The target is Ribonuclease VapC from Verrucomicrobiota, and the sequence may be one domain of it: MRYVLDTHAAIWWVEDEPRLGGRARAALGKLGGEDLVISDVTLSELARFLQTKKIRVSGDLLFVLEAFAQRFQVQAVSSWIAWLAETYEWTHRDPADRHILETAEFLGLPLVTVDAAITPFAPSAGVAVVW

The starting binder is an antibody Fv, with residues numbered sequentially along each chain: VH: EVQLQESGPSLVKPSQTLSLTCSVTGDSISDYVWSWIRKFPGNKLEYMGYIDNEEYIVYHPSLKSRISITRDTSKNQYYLQLNSVTTEDTATYYCARGGLEYWGQGTSVTVSS VL: DIVLTQSPATLSVTPGDSVSLSCRASQSIYPRLHWYQQKSHESPRLLIKYAAYRLSGIPSRFSGSGSGTDFTLSINSVETEDFGMYFCQQSLSEIYTFGGGTKLEIK

Modelled complex:
Amino acid sequence: MRYVLDTHAAIWWVEDEPRLGGRARAALGKLGGEDLVISDVTLSELARFLQTKKIRVSGDLLFVLEAFAQRFQVQAVSSWIAWLAETYEWTHRDPADRHILETAEFLGLPLVTVDAAITPFAPSAGVAVVW
Amino acid sequence: EVQLQESGPSLVKPSQTLSLTCSVTGDSISDYVWSWIRKFPGNKLEYMGYIDNEEYIVYHPSLKSRISITRDTSKNQYYLQLNSVTTEDTATYYCARGGLEYWGQGTSVTVSS
Amino acid sequence: DIVLTQSPATLSVTPGDSVSLSCRASQSIYPRLHWYQQKSHESPRLLIKYAAYRLSGIPSRFSGSGSGTDFTLSINSVETEDFGMYFCQQSLSEIYTFGGGTKLEIK
């Protein structure tokens, strides 16, 4: 395990999307799924994007989620991660962002994100942000 | 597996500048937050500060006027510079990664005439 | 600065004894308290993170507990390799601080 990706970064990496940041693209390179981590919160967010048609795909939506998940090491929001995410002195209230950042902190890994709320806070949690 | 190794002089004269290097293998220094810690005689540990992957820097307030942490990504190294040293800066200096799970072996520095 | 006070300063024990090391913080920091072991001529080794999470590869005889400002590292049945210094460290502030240490030594 080498990188945690937030939801958009993970989607953009799977899709080889130009919006993936240049340094993120270089760092991720040709890494295999054993090196790339997502929170299981990312699967919940992707499911919502599929259900609300923010992301449009053909075929079975559960199959799409399962195929996406297979590209990564999926880290469950454990009781540890859930609790620690709520102990940050951080005004950002988005539970997904808090859980994703804590996943990176707990695993001691860099976080791939462009999120403007995470980026200035992450170094105080000992997490490097790669974009 | 990441490895960190401190290097630099073991003896520095008072009023001079202490300069240390941390050489990193196994990881890119562009992907982590990197720290300096020192251990005084008598086993007191002091966190000196960190540099992140975007060169955002935080220093311990007591050192802020005389400390500098920098990096060179092409050499996969980061550095400590401590100006105007006194005998009170005699310590073992460690480099460490992020949440302090990985430490270098430490380098002993004595400040004396 | 968040001050961490460790006690006792020294524990003298026989292998097989069970011990508890105390760390008290000057303010509430739970769960952002971590425990390190440092043997002679070695760098610190992280044992327990977030008060009670034992790292992979750390023997099960080590455990951590605590709440608010009071934290304990317990070693059940001390082994000869356990002798050395033990430090607590807080990560609530981005300027980390350490306790003064407890020396675990053979009686």

Every structure here is a computed model, and every statement about binding is a computational prediction, not a measurement.

## S93K in VL

What does a lysine do at position 93 of VL, in CDR-L3, where the starting design has a serine? The mutation S to K at position 93 is computed to be favorable, and this variant becomes the running best. The original S93 has no steady contact with the target. In the model, K93 reaches the target's E89 and forms a salt bridge with it. The likely reason is simple charge pairing: a positive side chain now sits near a negative one, where a small polar residue was doing nothing. K93 is carried forward.

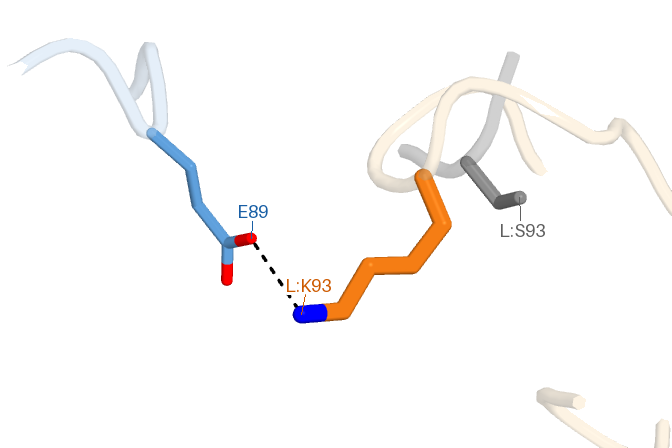
S93K in VL, with the old side chain in gray, the new one in orange and the target's E89 in blue. Each close-up shows one of several predicted models, with close polar atoms joined by dashes; a bond that most other predictions lack is treated as absent in the text.

## S30T in VH

Does it matter whether position 30 of VH, in CDR-H1, holds a serine or the slightly larger threonine? For the mutation S to T at position 30, the model sees no real difference, so the running best stays as it is. Before the change, the backbone of S30 hydrogen-bonds to the target's R23. With T30 that bond is gone, and only slight contact with R23 and V130 remains. The prediction hardly moves, which suggests that this one hydrogen bond contributes little by itself.

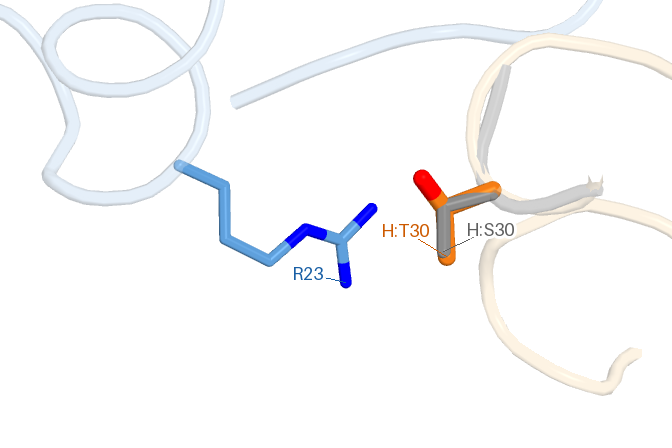
S30T in VH, near the target's R23.

## L92Y in VL

Next to K93 in CDR-L3 sits L92, which packs against the target's E89. What if it becomes a tyrosine? The mutation L to Y at position 92 ranks about level with the running best and is not kept. Y92 still packs on E89 and adds a hydrogen bond to it. Over in VH, however, the S30 backbone loses its bond to the target's R23, and VH R71 comes close to that same arginine, like charge near like charge. The local gain may be offset by these changes, though the contacts don't settle it.

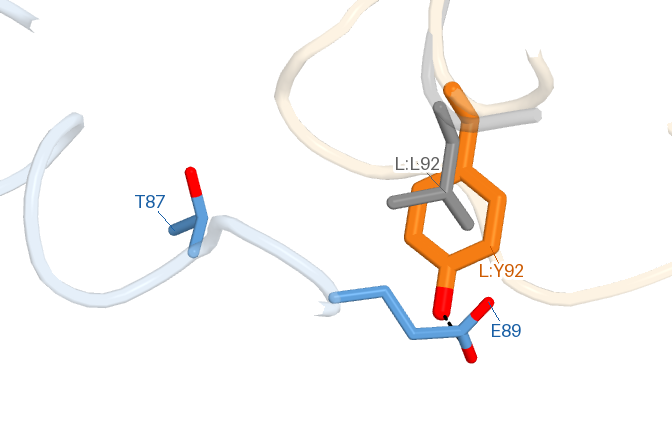
L92Y in VL, with the target's T87 and E89.

## N53W and G98L in VH

What happens when two VH loops gain bulk together, with N to W at position 53 in CDR-H2 and G to L at position 98 in CDR-H3? The modelled interaction gets much weaker, and neither mutation is kept. N53 had packed on the target's A128 and hydrogen-bonded to the backbone of V129. W53 loses that bond but packs on P123, V127 and A128, while L98 packs on G126, which G98 had only grazed. The cost appears at a neighbor: VH V33 loses its packing on G126, V127 and A128. The added bulk probably crowds V33 out, but the two mutations came together, so the blame can't be divided.

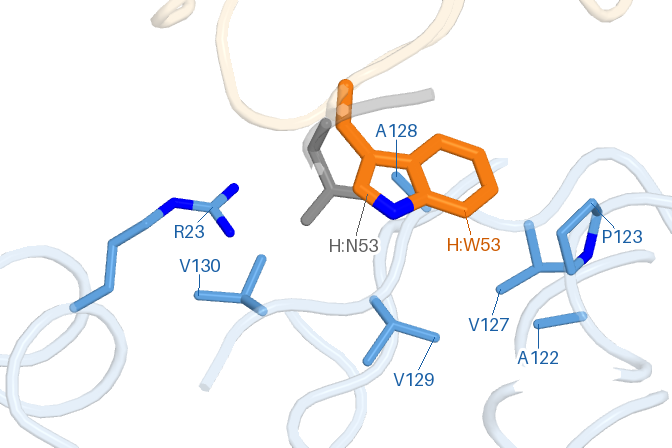
N53W in VH, with R23, A122, P123 and V127 to V130 of the target.

## Y32N in VH

Y32, in CDR-H1, lays its ring against the target's P110. Can a small polar asparagine take its place? The mutation Y to N at position 32 is expected to hurt badly, and the running best stands. N32 makes only glancing contact with G108, P110 and A128. Losses show up elsewhere too: VH V33 lets go of V127, VH Y50 lets go of P123, and VL P31 lets go of W83. VH D31 gains packing on V130, which evidently doesn't compensate. A short polar side chain is likely a poor substitute for an aromatic ring against a proline.

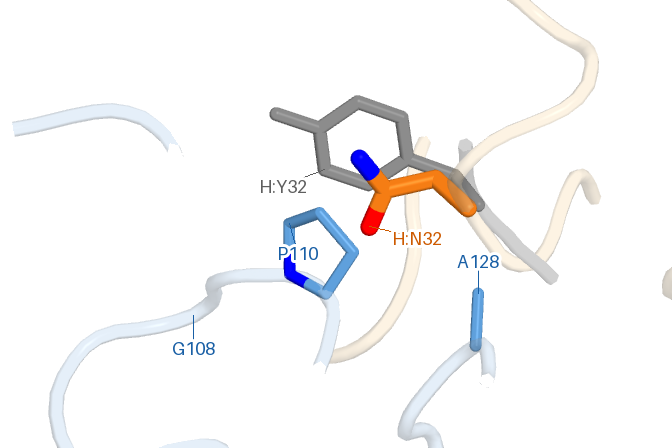
Y32N in VH, with the target's G108, P110 and A128.

## L92Q in VL

Back at position 92 of VL, would a polar, non-aromatic side chain fare differently from tyrosine? With the mutation L to Q, the variant scores no real change by the model, and L92 stays. Q92 keeps the packing on the target's E89 and adds a hydrogen bond to it, much as Y92 did. K93 already pairs with E89 in the running best, so a further polar contact with the same residue may add little.

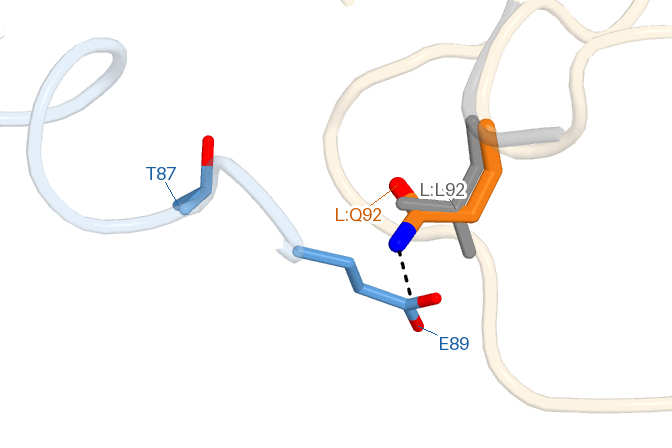
L92Q in VL, with the target's T87 and E89.

## V58G in VH

Can a residue that doesn't touch the target still matter? V58, in CDR-H2 of VH, has no steady target contact, and neither does the glycine that replaces it. Even so, the mutation V to G at position 58 ranks higher than the running best and is carried forward. The contacts change around it: VH Y56 now packs on the target's T119 and P120, and VH D52 packs on A128. In exchange, VH N53 loses both its packing on A128 and its hydrogen bond to the backbone of V129, and VL K49 loses its packing on F106. Perhaps the smaller residue lets the loop settle so that Y56 meets the target better, but any such effect is indirect.

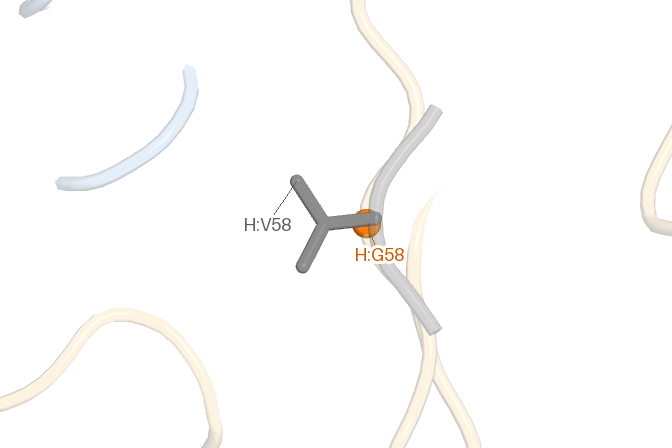
V58G in VH, where no target residue is close enough to be drawn.

## G98E in VH

G98 of CDR-H3 was changed earlier alongside another position. How does it respond to a single mutation, G to E? This variant is less likely to bind, by the model, so G98 remains. E98 does pack on the target's G126, where glycine barely made contact, and VL K49 regains its packing on F106. Meanwhile VH V33 loses its packing on P123. The spot probably has little room for a larger side chain, and here a new contact doesn't translate into a better prediction.

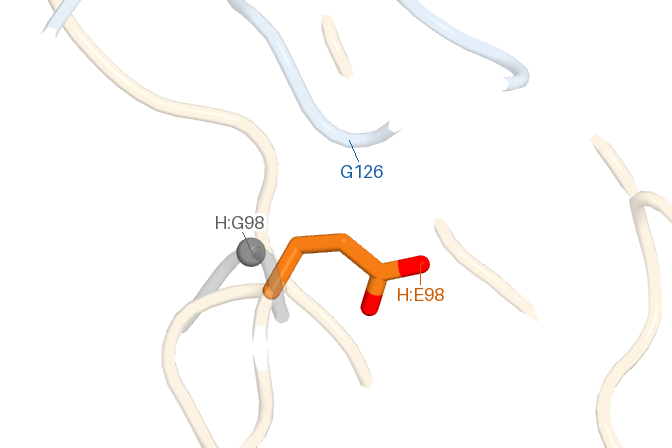
G98E in VH, beside the target's G126.

## Y56I in VH and Y50K in VL

What if two tyrosines, one in each chain, give way to aliphatic and charged residues: Y to I at position 56 of VH, in CDR-H2, and Y to K at position 50 of VL, in CDR-L2? Together they rank far lower than the running best, and both tyrosines stay. VH Y56 had packed on the target's T119, P120 and P123; I56 merely brushes P123. VL K50 still packs on W80 and L84 but loses F106, and it trades a hydrogen bond with E105 for a salt bridge. That gain has a price, since VL R32 loses its own salt bridge with E105. The loss of aromatic surface is a plausible cause, but the pair can't be separated.

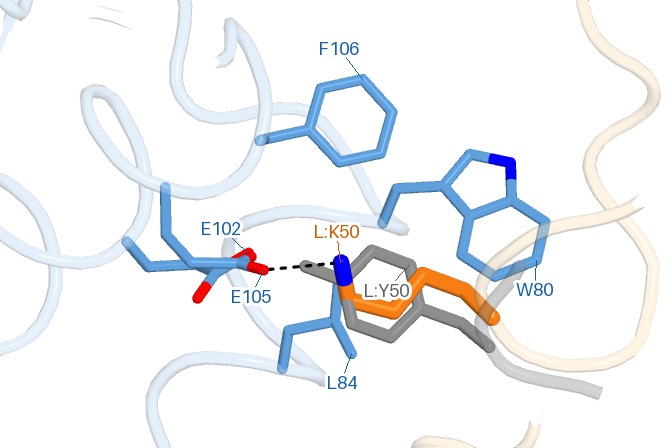
Y50K in VL, with W80, L84, E102, E105 and F106 of the target.

## D52Y in VH

D52, in CDR-H2 of VH, packs on the target's P123 and A128. Would a tyrosine make more of this spot? Locally it does, yet the mutation D to Y at position 52 is computed to be unfavorable, and D52 stays. Y52 keeps both contacts, adds packing on V129 and hydrogen-bonds to that residue's backbone. Around it, VH V33 and VH Y50 both lose P123, and VH Y56 loses T119. The large ring probably takes space that its neighbors were using.

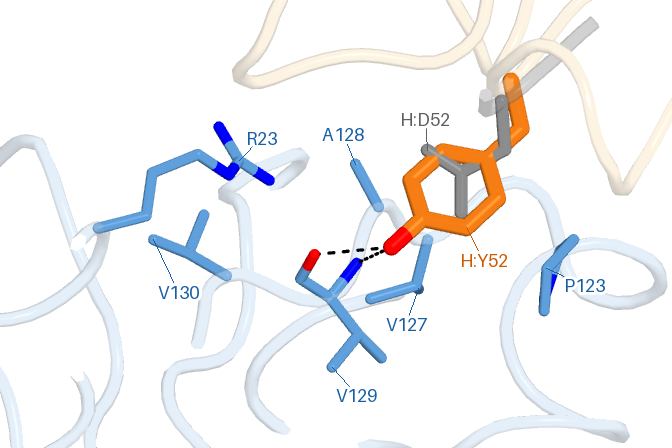
D52Y in VH, with R23, P123 and V127 to V130 of the target.

## L92F in VL

Does position 92 of VL respond to an aromatic ring with no polar group? The mutation L to F leaves the prediction about where it was, so the running best is unchanged. F92 packs on the target's E89 just as L92 does, and no other contact shifts. With leucine, tyrosine, glutamine and phenylalanine all coming out alike, the position seems tolerant, probably because its share of the interface is small.

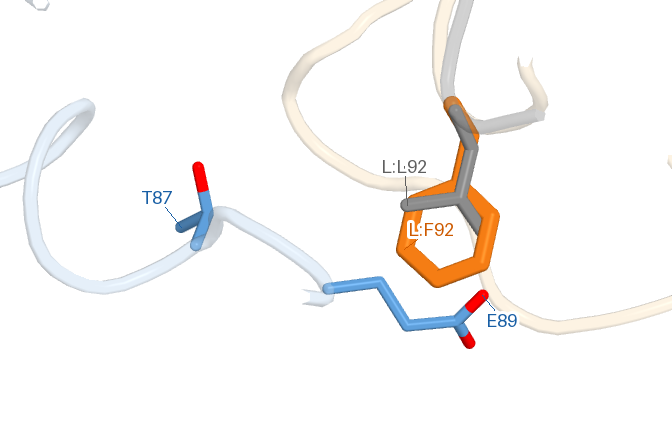
L92F in VL, with the target's T87 and E89.

## D31T in VH

D31, in CDR-H1 of VH, forms a salt bridge with the target's R23, hydrogen-bonds to Y3, and packs on Y3 and P110. How much of that can a threonine preserve? Not enough, by the model: the mutation D to T at position 31 makes the predicted interaction much weaker, and D31 stays. T31 keeps the packing but loses the hydrogen bond and the salt bridge. VH E54 steps in with a salt bridge to R23, yet VH R71 also comes close to that arginine, and VH Y56 loses T119. The likely lesson is that R23 needs a negative charge at position 31 itself.

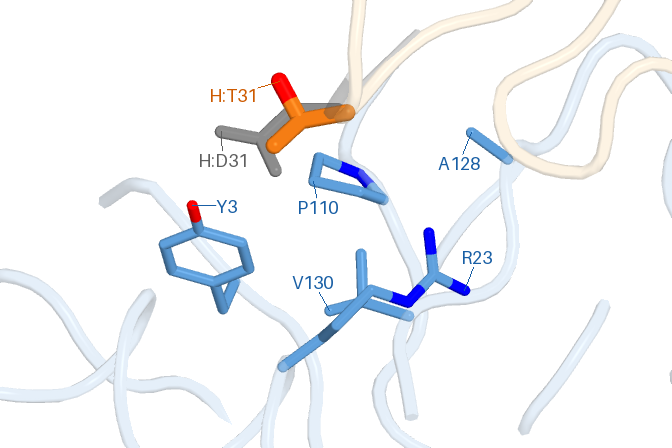
D31T in VH, with Y3, R23, P110, A128 and V130 of the target.

## K49W and L92R in VL

What follows from swapping a lysine for a large aromatic, K to W at position 49 in the VL framework, while L92 in CDR-L3 becomes an arginine? The two mutations together are expected to hurt a great deal, and neither is kept. R92 looks productive, with a salt bridge to the target's E89 and a hydrogen bond to the backbone of T87. W49, though, loses the hydrogen bond that K49 makes to the backbone of F106 and barely meets E105 and F106. The missing polar contact at position 49 may explain the drop, but no variant tests either mutation alone.

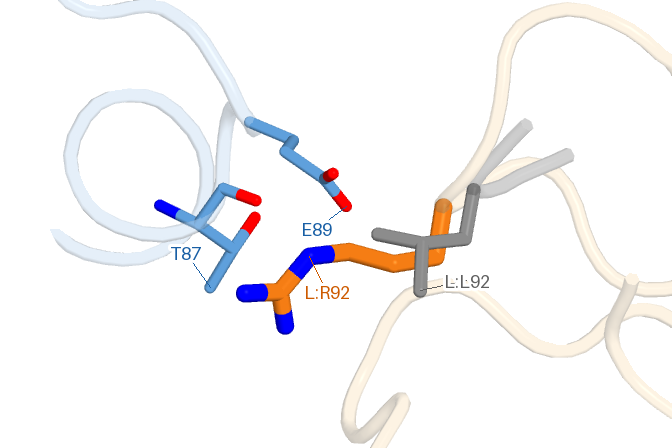
L92R in VL, with the target's T87 and E89.

## D52A in VH and Y30F in VL

Position 52 of VH comes up again, now with a small residue: D to A, paired with Y to F at position 30 of VL, in CDR-L1. What does the pair do? It is computed to be favorable, and both mutations are carried forward. A52 keeps its packing on the target's P123 but gives up A128. F30 packs on W83 as Y30 did, so the lost hydroxyl costs no listed contact. VL K49 regains packing on F106, while VH V33 loses P123. These modest shifts don't clearly explain the gain, nor show which mutation brings it.

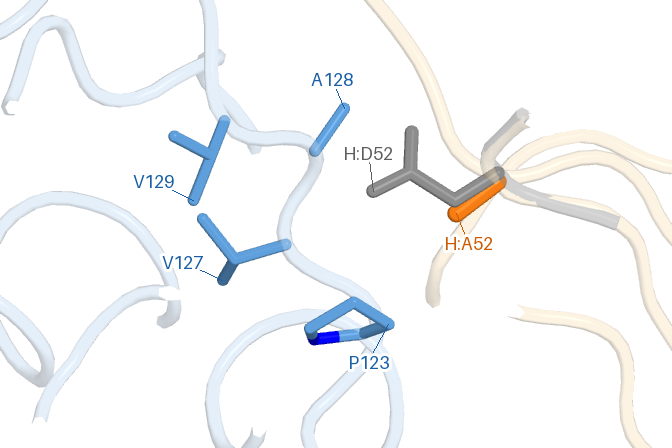
D52A in VH, with P123 and V127 to V129 of the target.

## S30A in VH

If position 30 of VH loses its hydroxyl altogether, does the contact with the target's R23 survive? It does, and the mutation S to A at position 30 comes out even with the running best, which stays as it is. The hydrogen bond to R23 comes from the binder's backbone, so alanine can make it as well as serine. Threonine at this position also left the prediction level, so the side chain here appears to matter little.

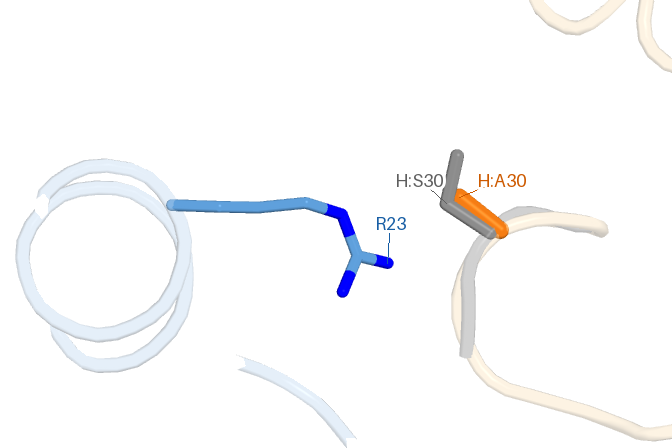
S30A in VH, with the target's R23.

## R97L in VH and R32Q in VL

What if two arginines lose their charge at once, R to L at position 97 of VH, in CDR-H3, and R to Q at position 32 of VL, in CDR-L1? The variant ranks far lower, and both arginines stay. VH R97 barely reached the target's G108, and L97 has no steady contact. VL R32 has much more to lose: salt bridges with E102 and E105, hydrogen bonds to T87 and to the backbone of L84, and packing on Y88. Q32 keeps just a hydrogen bond to Y88. Losing the positive charge beside two acids is the likelier cause, although the mutations were not tested apart.

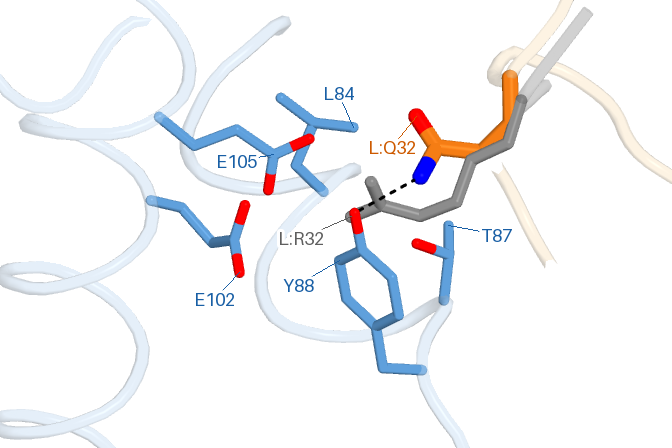
R32Q in VL, with L84, T87, Y88, E102 and E105 of the target.

## Y53I in VL

Y53, in CDR-L2 of VL, packs on the target's W80 and F106. Does it need its ring? The mutation Y to I at position 53 makes no real difference by the model, so Y53 stays. I53 packs on the same two residues. Nearby, VL P31 gains W80 and VL R32 gains L84, while VL K49 loses F106 and VL Y50 loses W80. Greasy surface of either kind seems to serve here.

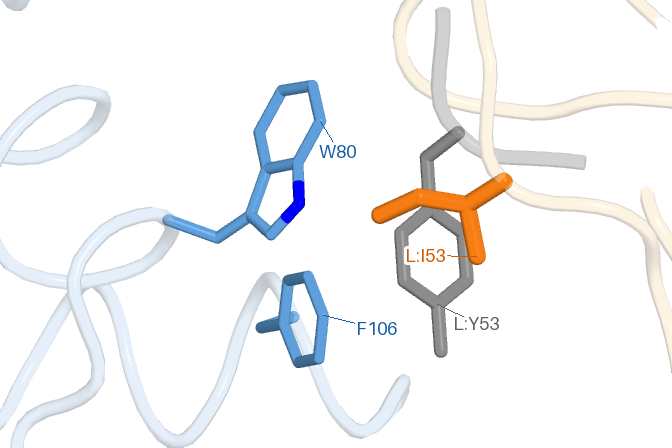
Y53I in VL, with the target's W80 and F106.

## The final design

The overall best is the running best after D52A and Y30F. It carries V58G and D52A in VH, and S93K and Y30F in VL, and the model ranks it far above the starting design: VH: EVQLQESGPSLVKPSQTLSLTCSVTGDSISDYVWSWIRKFPGNKLEYMGYIANEEYIGYHPSLKSRISITRDTSKNQYYLQLNSVTTEDTATYYCARGGLEYWGQGTSVTVSS VL: DIVLTQSPATLSVTPGDSVSLSCRASQSIFPRLHWYQQKSHESPRLLIKYAAYRLSGIPSRFSGSGSGTDFTLSINSVETEDFGMYFCQQSLKEIYTFGGGTKLEIK

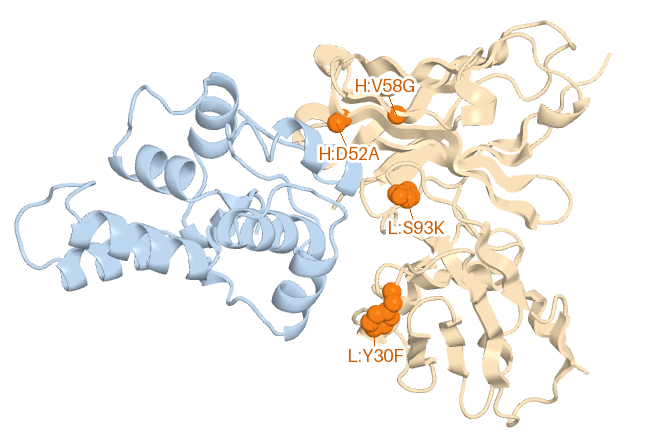
The whole final complex, with the target in pale blue, the binder in pale orange and the side chains that differ from the start as orange spheres.

## What this target wants from a binder

The predictions favor matching charge on both sides of the interface. In VH, an acid at position 31 answers the target's R23, and threonine there is expected to cost a lot. In VL, R32 faces E102 and E105, and K93 pairs with E89. The case for R32 is strong but not isolated, because R97 changed with it.

They also favor aromatic side chains against the target's prolines and greasy patches. Y32 of VH on P110 has the clearest support. Y56 of VH, on T119, P120 and P123, and Y50 of VL, on W80, L84 and F106, look valuable too, though they were only replaced together. Position 53 of VL accepts isoleucine as well as tyrosine, and K49 of VL is probably best left alone.

Bulk is the thing to avoid where VH loops sit close to the target. Position 98 does best as glycine, and position 52 does worse with tyrosine, while alanine there belongs to a favorable pair. Glycine at position 58 helps without touching the target. Positions 30 of VH and 92 of VL tolerate most of what was tried, so they offer little to gain. Throughout, a new contact is predicted to pay only when the neighboring contacts survive it.